# Nanobody mutations against a Thoeris anti-defense 2-like protein

The target is a Thoeris anti-defense 2-like domain-containing protein from Lactobacillaceae.

Target sequence: MKKMNIQQATRKALTTQKGITRESWDVGVPIIIIPTNTTGCCIVQVPGTEDELAPRWEPEAEDLLADDWRLCD

Starting nanobody, numbered sequentially: QVQLVESGGGLVQAGGSLRLSCAASGSIYRIYQMGWYRQAPGKQRELVAVILSNGRTKYADSVEGRSTISSDNAKNTVYLQLSSLKPEDTAVYYCNALIRASPRSYSFRFYWGQGTQVTVSS

Predicted complex (target, then binder):
């Protein structure tokens, strides 16, 4: 996957209906952010857990500044 | 609010074994994963092993077959058993965890321990 900043990744995610993730988060099971313009805001998905989907992701400043964002399915 | 405390490091002869422990405490609603990283002098920090809340594990190639990661979810504790130790395994070993601290927050944070030194003598 092509590495991007969060703005680039979010634009692509919205047009392809895919999620985004950070390369530094990939340790086996991806942590996925699903951007939306709904009341759920950006949704966090951690597949295979009891909290598979959670609305209103709370990024840290480091996440907003990162350049290791990529698309995921 | 969340603290990870490693233990079990030390000096060991090549071919020997160690068991590292890391306990998470503080404000913990869910632990999604726990794992171990290591950093040798002059090298970048690298993954050693990780265990997910569903029990799945992943190991670095350099330790696969010589290490076992396990967890005691009731104690919020992860263990790393290292065997057939080599001088190349000498490093500071860091515990890492992905934790959601509160049921009222829909965010997660990576937390790091202070590190425990493992030294393997030839």
């Amino acid at each position: 996957m092509k590495k991007m900043n969060i703005q680039q990744a979010t634009r692509k995610a919205l047009t392809t209906q895919k999620g985004i993730t950070r390369e530094s988060w990939d340790v086996g099971v991806p942590i996925i952010i699903i951007p939306t313009n709904t009341t759920g805001c950006c949704i966090v998905q951690v597949p295979g857990t009891e909290d598979e989907l959670a609305p209103r992701w709370e990024p840290e400043a480091e996440d907003l500044l990162a350049d290791d964002w990529r698309l995921c399915d | 609010q969340v603290q990870l405390v490693e233990s079990g490091g030390g000096l060991v002869q090549a071919g020997g074994s160690l068991r590292l422990s890391c306990a998470a405490s503080g404000s913990i609603y869910r632990i999604y994963q726990m794992g171990w990283y290591r950093q040798a002098p002059g090298k970048q920090r690298e993954l050693v092993a990780v265990i997910l809340s569903n029990g799945r594990t992943k190991y670095a190639d350099s330790v696969e077959g010589r290490s076992t990661i396990s967890s005691d979810n009731a104690k919020n504790t992860v263990y790393l058993q290292l065997s057939s130790l080599k001088p190349e395994d000498t490093a500071v070993y860091y515990c890492n965890a992905l934790i959601r601290a509160s049921p009222r927050s829909y965010s997660f944070r990576f937390y790091w321990g202070q590190g425990t030194q493992v030294t393997v003598s030839s």

All structures and binding effects here come from computation, not from experiment.

## Q33E/L52Q

What happens when the nanobody's Gln33 (CDR1) turns acidic and its Leu52 (CDR2) polar? The starting design has no reliable pose, so neither has known contacts. The mutant ranks lower and also lacks a dependable pose, leaving the cause unclear.

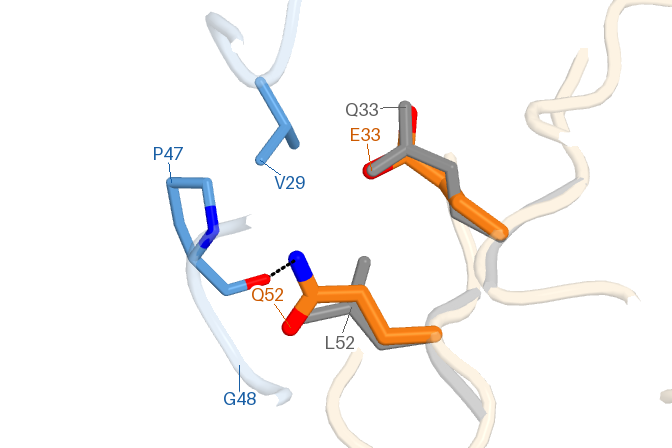
Q33E/L52Q near target Val29, Pro47 and Gly48, with the old binder laid onto the new pose, old side chains gray, new ones orange and target residues blue. Only one of the repeated predictions is pictured each time, with dashes for its possible hydrogen bonds; a bond that most other predictions lack is treated as absent in the text.

## Y32F/F108R

What if Tyr32 (CDR1) loses its hydroxyl and Phe108 (CDR3) becomes arginine, again with no known contacts? This mutant ranks higher and becomes the baseline. A credible pose appears: Phe32 rests against target Thr49 and Asp51, while Arg108 packs on Asp51 and hydrogen-bonds to its backbone. Positive charge plausibly suits this acidic loop, though either mutation could be responsible.

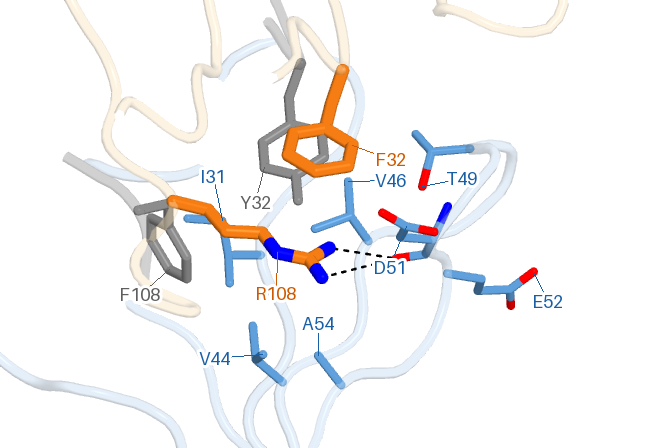
Y32F/F108R beside target Thr49 and Asp51.

## S105T/R108F

Can threonine replace Ser105 (CDR3), which hydrogen-bonds to target Glu58, while Arg108 on target Asp51 reverts to phenylalanine? The pair is predicted to be deleterious. No clear pose remains, perhaps because two polar contacts are disturbed at once.

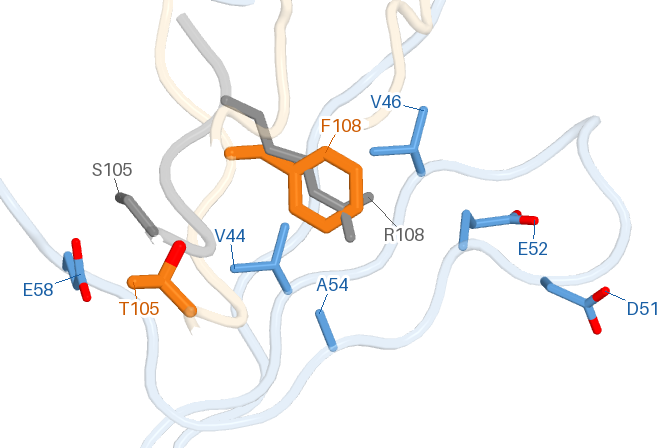
S105T/R108F with target Asp51 and Glu58.

## F32I/F110V

Do these positions need rings? Phe32 lies against target Thr49 and Asp51, and Phe110 (CDR3) against target Trp25, Val27 and Ile31. The mutant ranks lower. Its pose is uncertain, and smaller branched side chains may cover these surfaces less well.

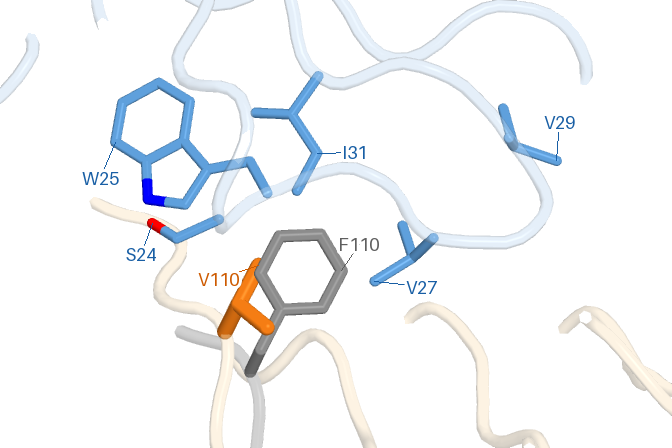
F110V near target Trp25, Val27 and Ile31.

## F32Y/S53D

How does restoring tyrosine at 32, beside target Thr49 and Asp51, combine with an aspartate for Ser53 (CDR2), which grazes target Thr49 and Glu50? The prediction is deleterious, with no trustworthy pose. The hydroxyl may fit poorly, or the target's acidic loop may repel the new carboxylate.

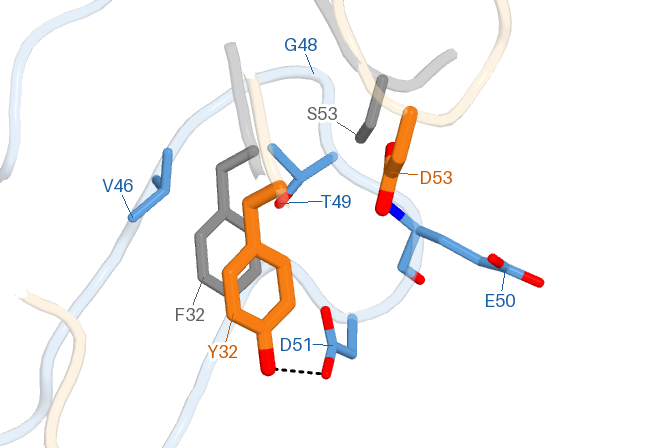
F32Y/S53D beside target Thr49, Glu50 and Asp51.

## V50Y/R108W/R109N

What follows from enlarging Val50 (CDR2), which brushes target Val27, and replacing two CDR3 arginines? Arg108 binds the backbone of target Asp51, and Arg109 forms a salt bridge with target Glu60. The mutant ranks far lower and has no settled pose. Lost positive charge and added bulk are both plausible causes.

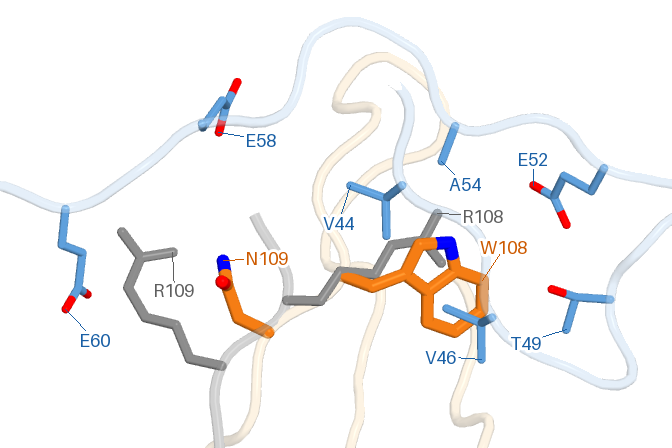
R108W/R109N with target Glu52, Glu58 and Glu60.

## L52N/L98F/Y106T

What if three packing residues change together? Leu52 touches target Val29 and Gly48, Leu98 (CDR3) touches target Ile31 and Val46, and Tyr106 (CDR3) touches target Ala54 and Pro55. The combination ranks far higher and is the new baseline.

The pose shifts. Asn52 now meets target Val27, Phe98 packs on target Ile31 and Val44, and Thr106 only skims Tyr106's former partners. Phe32 gains target Val46, Gln33 gains target Ile31, and framework Arg45 forms a salt bridge with target Glu62. The nanobody's Tyr37 and Asn54 lose backbone hydrogen bonds. The larger ring at 98 may fill the hydrophobic patch better, but this mutant cannot separate the three effects.

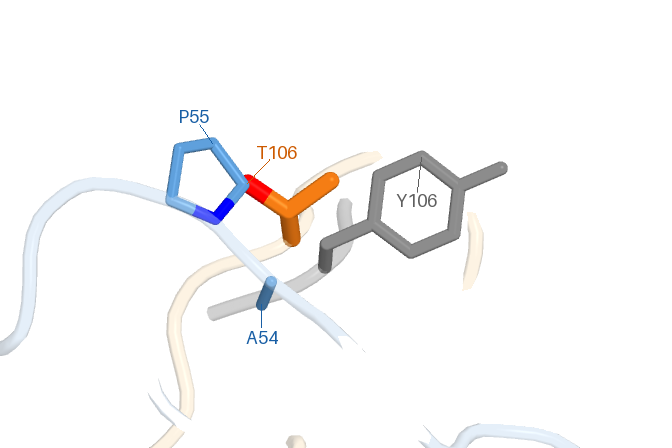
Y106T beside target Ala54 and Pro55, with the old binder laid onto the new pose.

## N54L/K58E/S107A

Are these polar residues replaceable? In CDR2, Asn54 grazes target Gly48, while Lys58 packs on target Val27 and hydrogen-bonds to the backbone of target Glu23. Ser107 (CDR3) hydrogen-bonds to target Glu58. The set is predicted to be strongly deleterious.

A pose survives, but both hydrogen bonds vanish, and Leu54 makes only glancing contacts. Reversing the charge at 58, near target Glu23 and Asp26, probably adds to the cost.

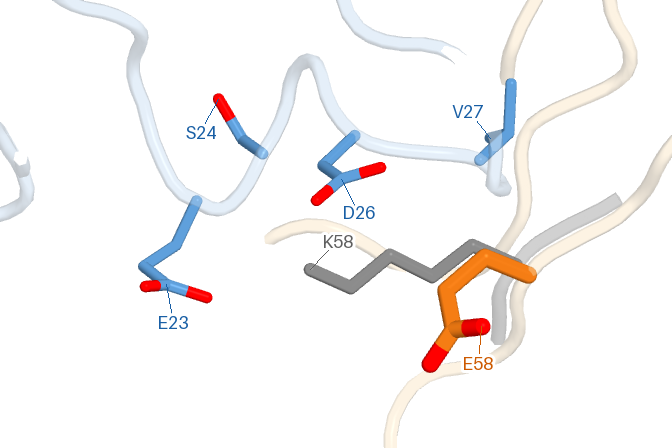
K58E near target Glu23, Ser24, Asp26 and Val27.

## F32S/R56I

Can shorter side chains stand in for Phe32, on target Val46, Thr49 and Asp51, and Arg56 (CDR2), on target Val27 and Val29? The mutant falls far below the baseline. It cannot be placed reliably, possibly because both sites lose packing.

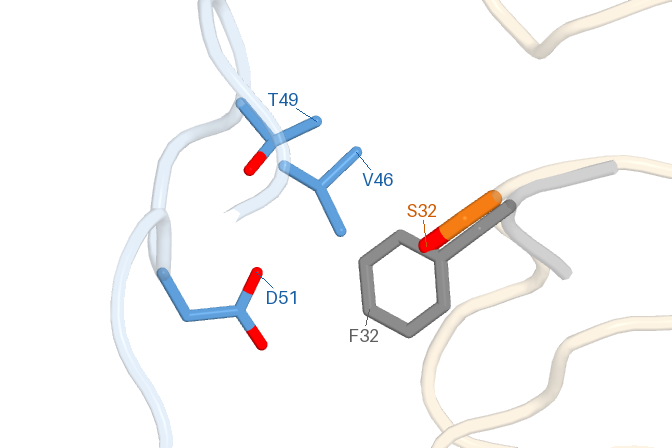
F32S with target Val46, Thr49 and Asp51.

## S107N/F110L

How do conservative swaps fare at Ser107, bonded to target Glu58, and Phe110, resting on target Trp25? Together they rank much lower, without a convincing pose. Asparagine may be too long for the hydrogen bond, or leucine a poor substitute for ring-to-ring contact.

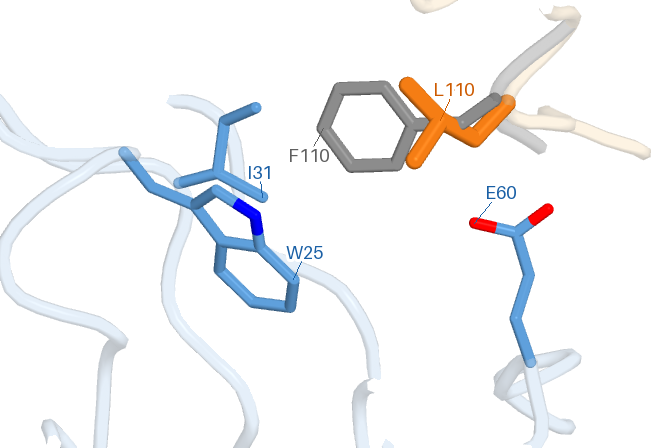
F110L near target Trp25 and Ile31, with the mutant laid onto the baseline's pose.

## F98L

What does returning Phe98, on target Ile31 and Val44, to leucine do by itself? This single mutation is predicted to be strongly deleterious, and the pose becomes uncertain. Leucine was compatible with the earlier pose, so the need for the larger ring seems specific to the shifted arrangement.

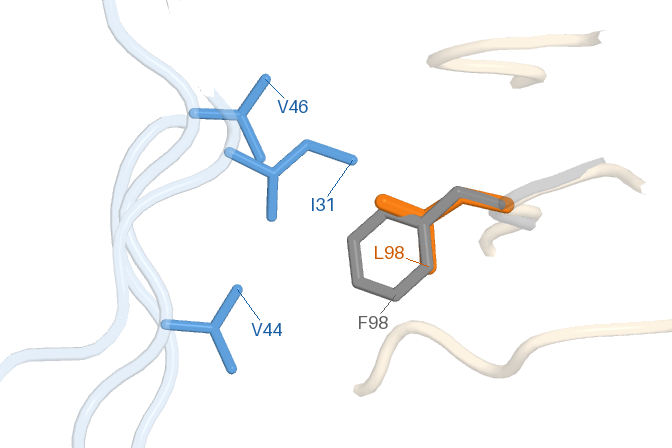
F98L with target Ile31, Val44 and Val46, the mutant laid onto the baseline's pose.

## R30K/F32Y/F98L

What if F98L comes with two mild CDR1 changes? Arg30 forms salt bridges with target Glu50 and Asp51, Phe32 covers target Val46, Thr49 and Asp51, and Phe98 sits on target Ile31 and Val44. The mutant ranks far lower, with no firm pose. F98L alone could explain that, so little is learned about the other two.

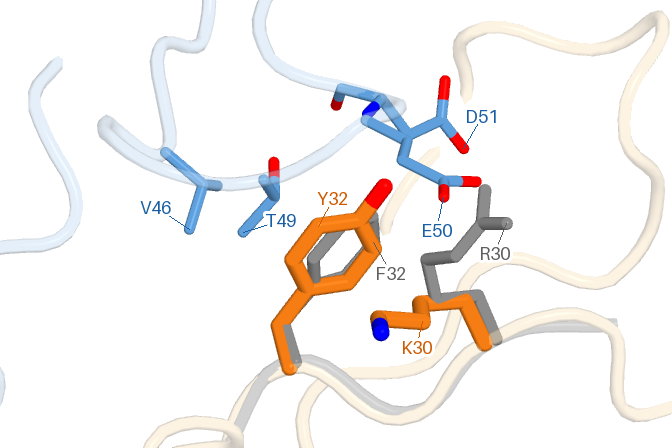
R30K/F32Y near target Val46, Thr49, Glu50 and Asp51, with the mutant laid onto the baseline's pose.

## R30S/F98L

And if Arg30, paired with target Glu50 and Asp51, becomes serine while Phe98 on the hydrophobic patch becomes leucine? Again the prediction is strongly deleterious and the pose unresolved. Serine cannot form salt bridges, but F98L masks whatever that costs.

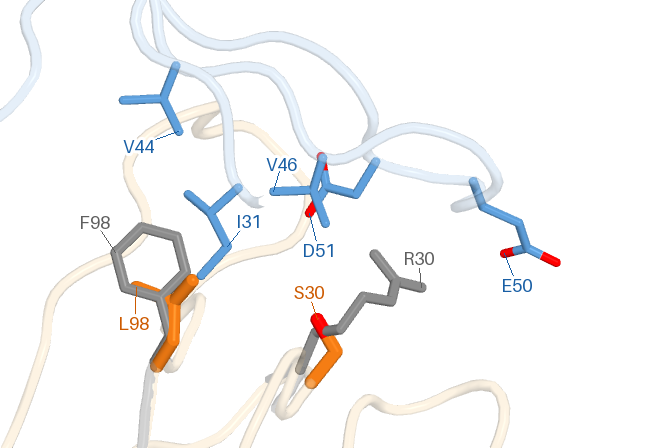
R30S/F98L with target Ile31, Val44, Glu50 and Asp51, the mutant laid onto the baseline's pose.

## V50N

What does a polar amide do in place of Val50, which packs on target Val27? The mutation is predicted to be beneficial and joins the baseline. Asn50 hydrogen-bonds to the backbone of target Ser24, and Lys58 gains contact with target Asp26. These gains apparently outweigh the loss of Lys58's backbone bond to target Glu23 and of a salt bridge between Arg108 and target Asp51.

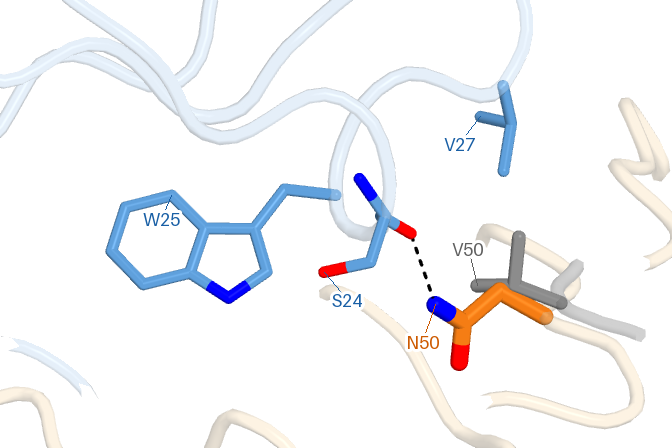
V50N beside target Ser24, Trp25 and Val27.

## F32D

Can aspartate take over from Phe32 against target Val46, Thr49 and Asp51? The mutant ranks far lower. Of those partners Asp32 keeps only Val46, and Ser107 loses its bond to target Glu58. Removing the ring and placing negative charge near target Asp51 probably both hurt.

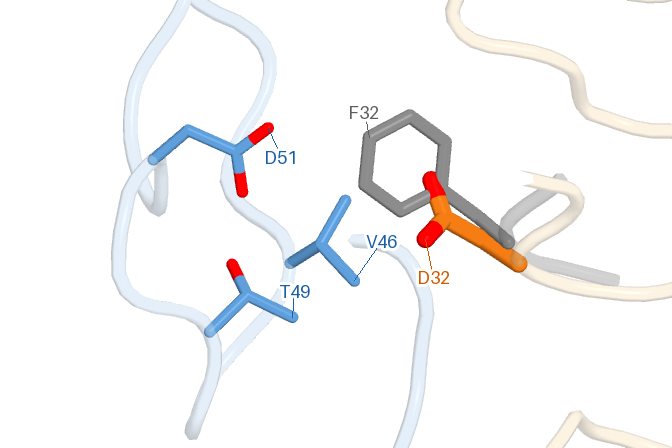
F32D with target Val46, Thr49 and Asp51.

## F98L/T106Y/R108F

What happens when three CDR3 positions revert to their starting residues? Phe98 packs on target Ile31 and Val44, Thr106 touches target Pro55, and Arg108 contacts target Ala54 and the Asp51 backbone. The result ranks much lower, with no dependable pose. F98L was costly alone, so the others' share is unknown.

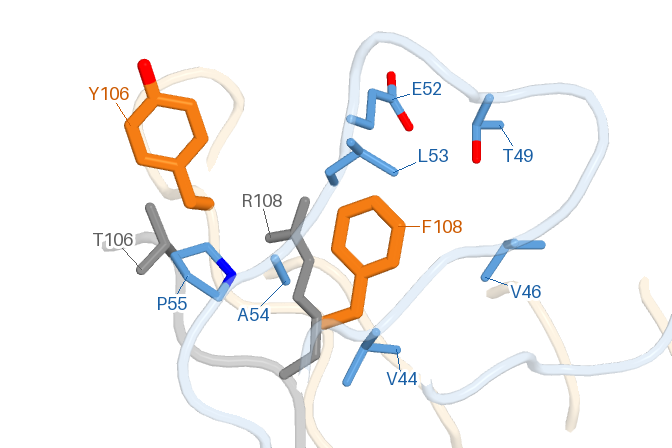
T106Y/R108F near target Ala54 and Pro55.

## R100D

How does charge reversal affect Arg100 (CDR3), which forms a salt bridge with target Asp51? It is predicted to be deleterious. Asp100 sits close to that like charge, and both Arg30 and Phe32 lose packing on it. Repulsion likely loosens this region despite new contacts elsewhere.

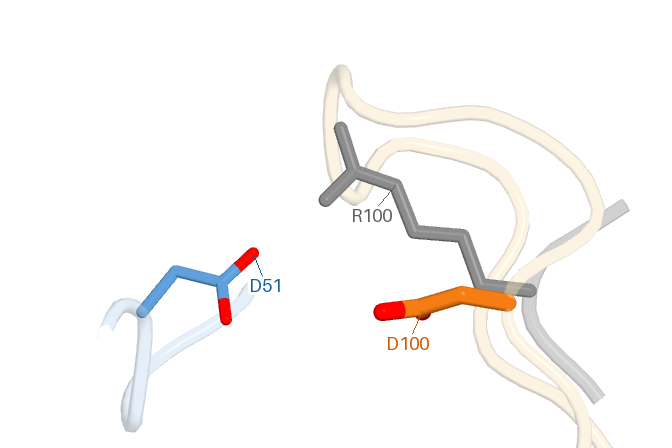
R100D next to target Asp51.

## The resulting design

The best design carries Y32F/V50N/L52N/L98F/Y106T/F108R. It ranks far higher than the start and has a confidently predicted interface.

Final sequence: QVQLVESGGGLVQAGGSLRLSCAASGSIYRIFQMGWYRQAPGKQRELVANINSNGRTKYADSVEGRSTISSDNAKNTVYLQLSSLKPEDTAVYYCNAFIRASPRSTSRRFYWGQGTQVTVSS

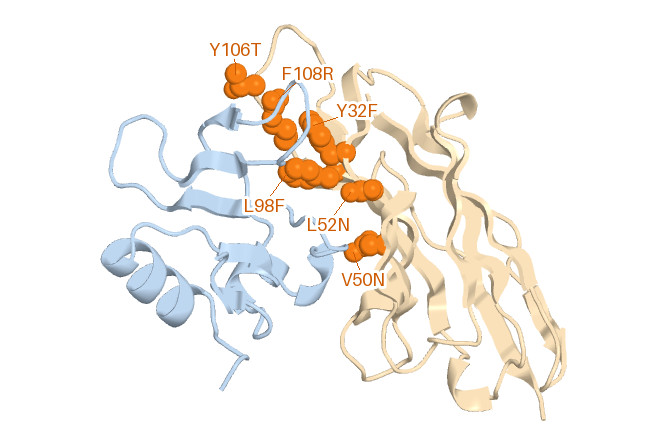
The final complex, with the target pale blue, the nanobody pale orange and side chains that differ from the start as orange spheres.

## What this target wants from a binder

The predictions favor aromatic packing flanked by positive charge. Phe98 covers target Ile31 and Val44, and Phe32 covers target Val46, Thr49 and Asp51; single mutations support both. Phe110 on target Trp25 also looks worth keeping, though it was only changed in combinations.

Basic side chains suit the target's acidic residues: Arg30 pairs with Glu50 and Asp51, Arg100 with Asp51, Lys58 with Glu23, and Arg45 with Glu62. Hydrogen bonds run from Asn50, Gln33 and Arg108 to the target backbone at Ser24, Trp25 and Asp51, respectively, and from Ser107 and Trp112 to target Glu58 and Glu60. Among these, the small amide at 50 has the most direct support.

The predictions disfavor acidic residues near target Asp51 and leucine at 98 in this pose. More tentatively, they argue against shrinking Phe110 or giving up the basic side chains and hydrogen-bond donors facing the target's acidic loops.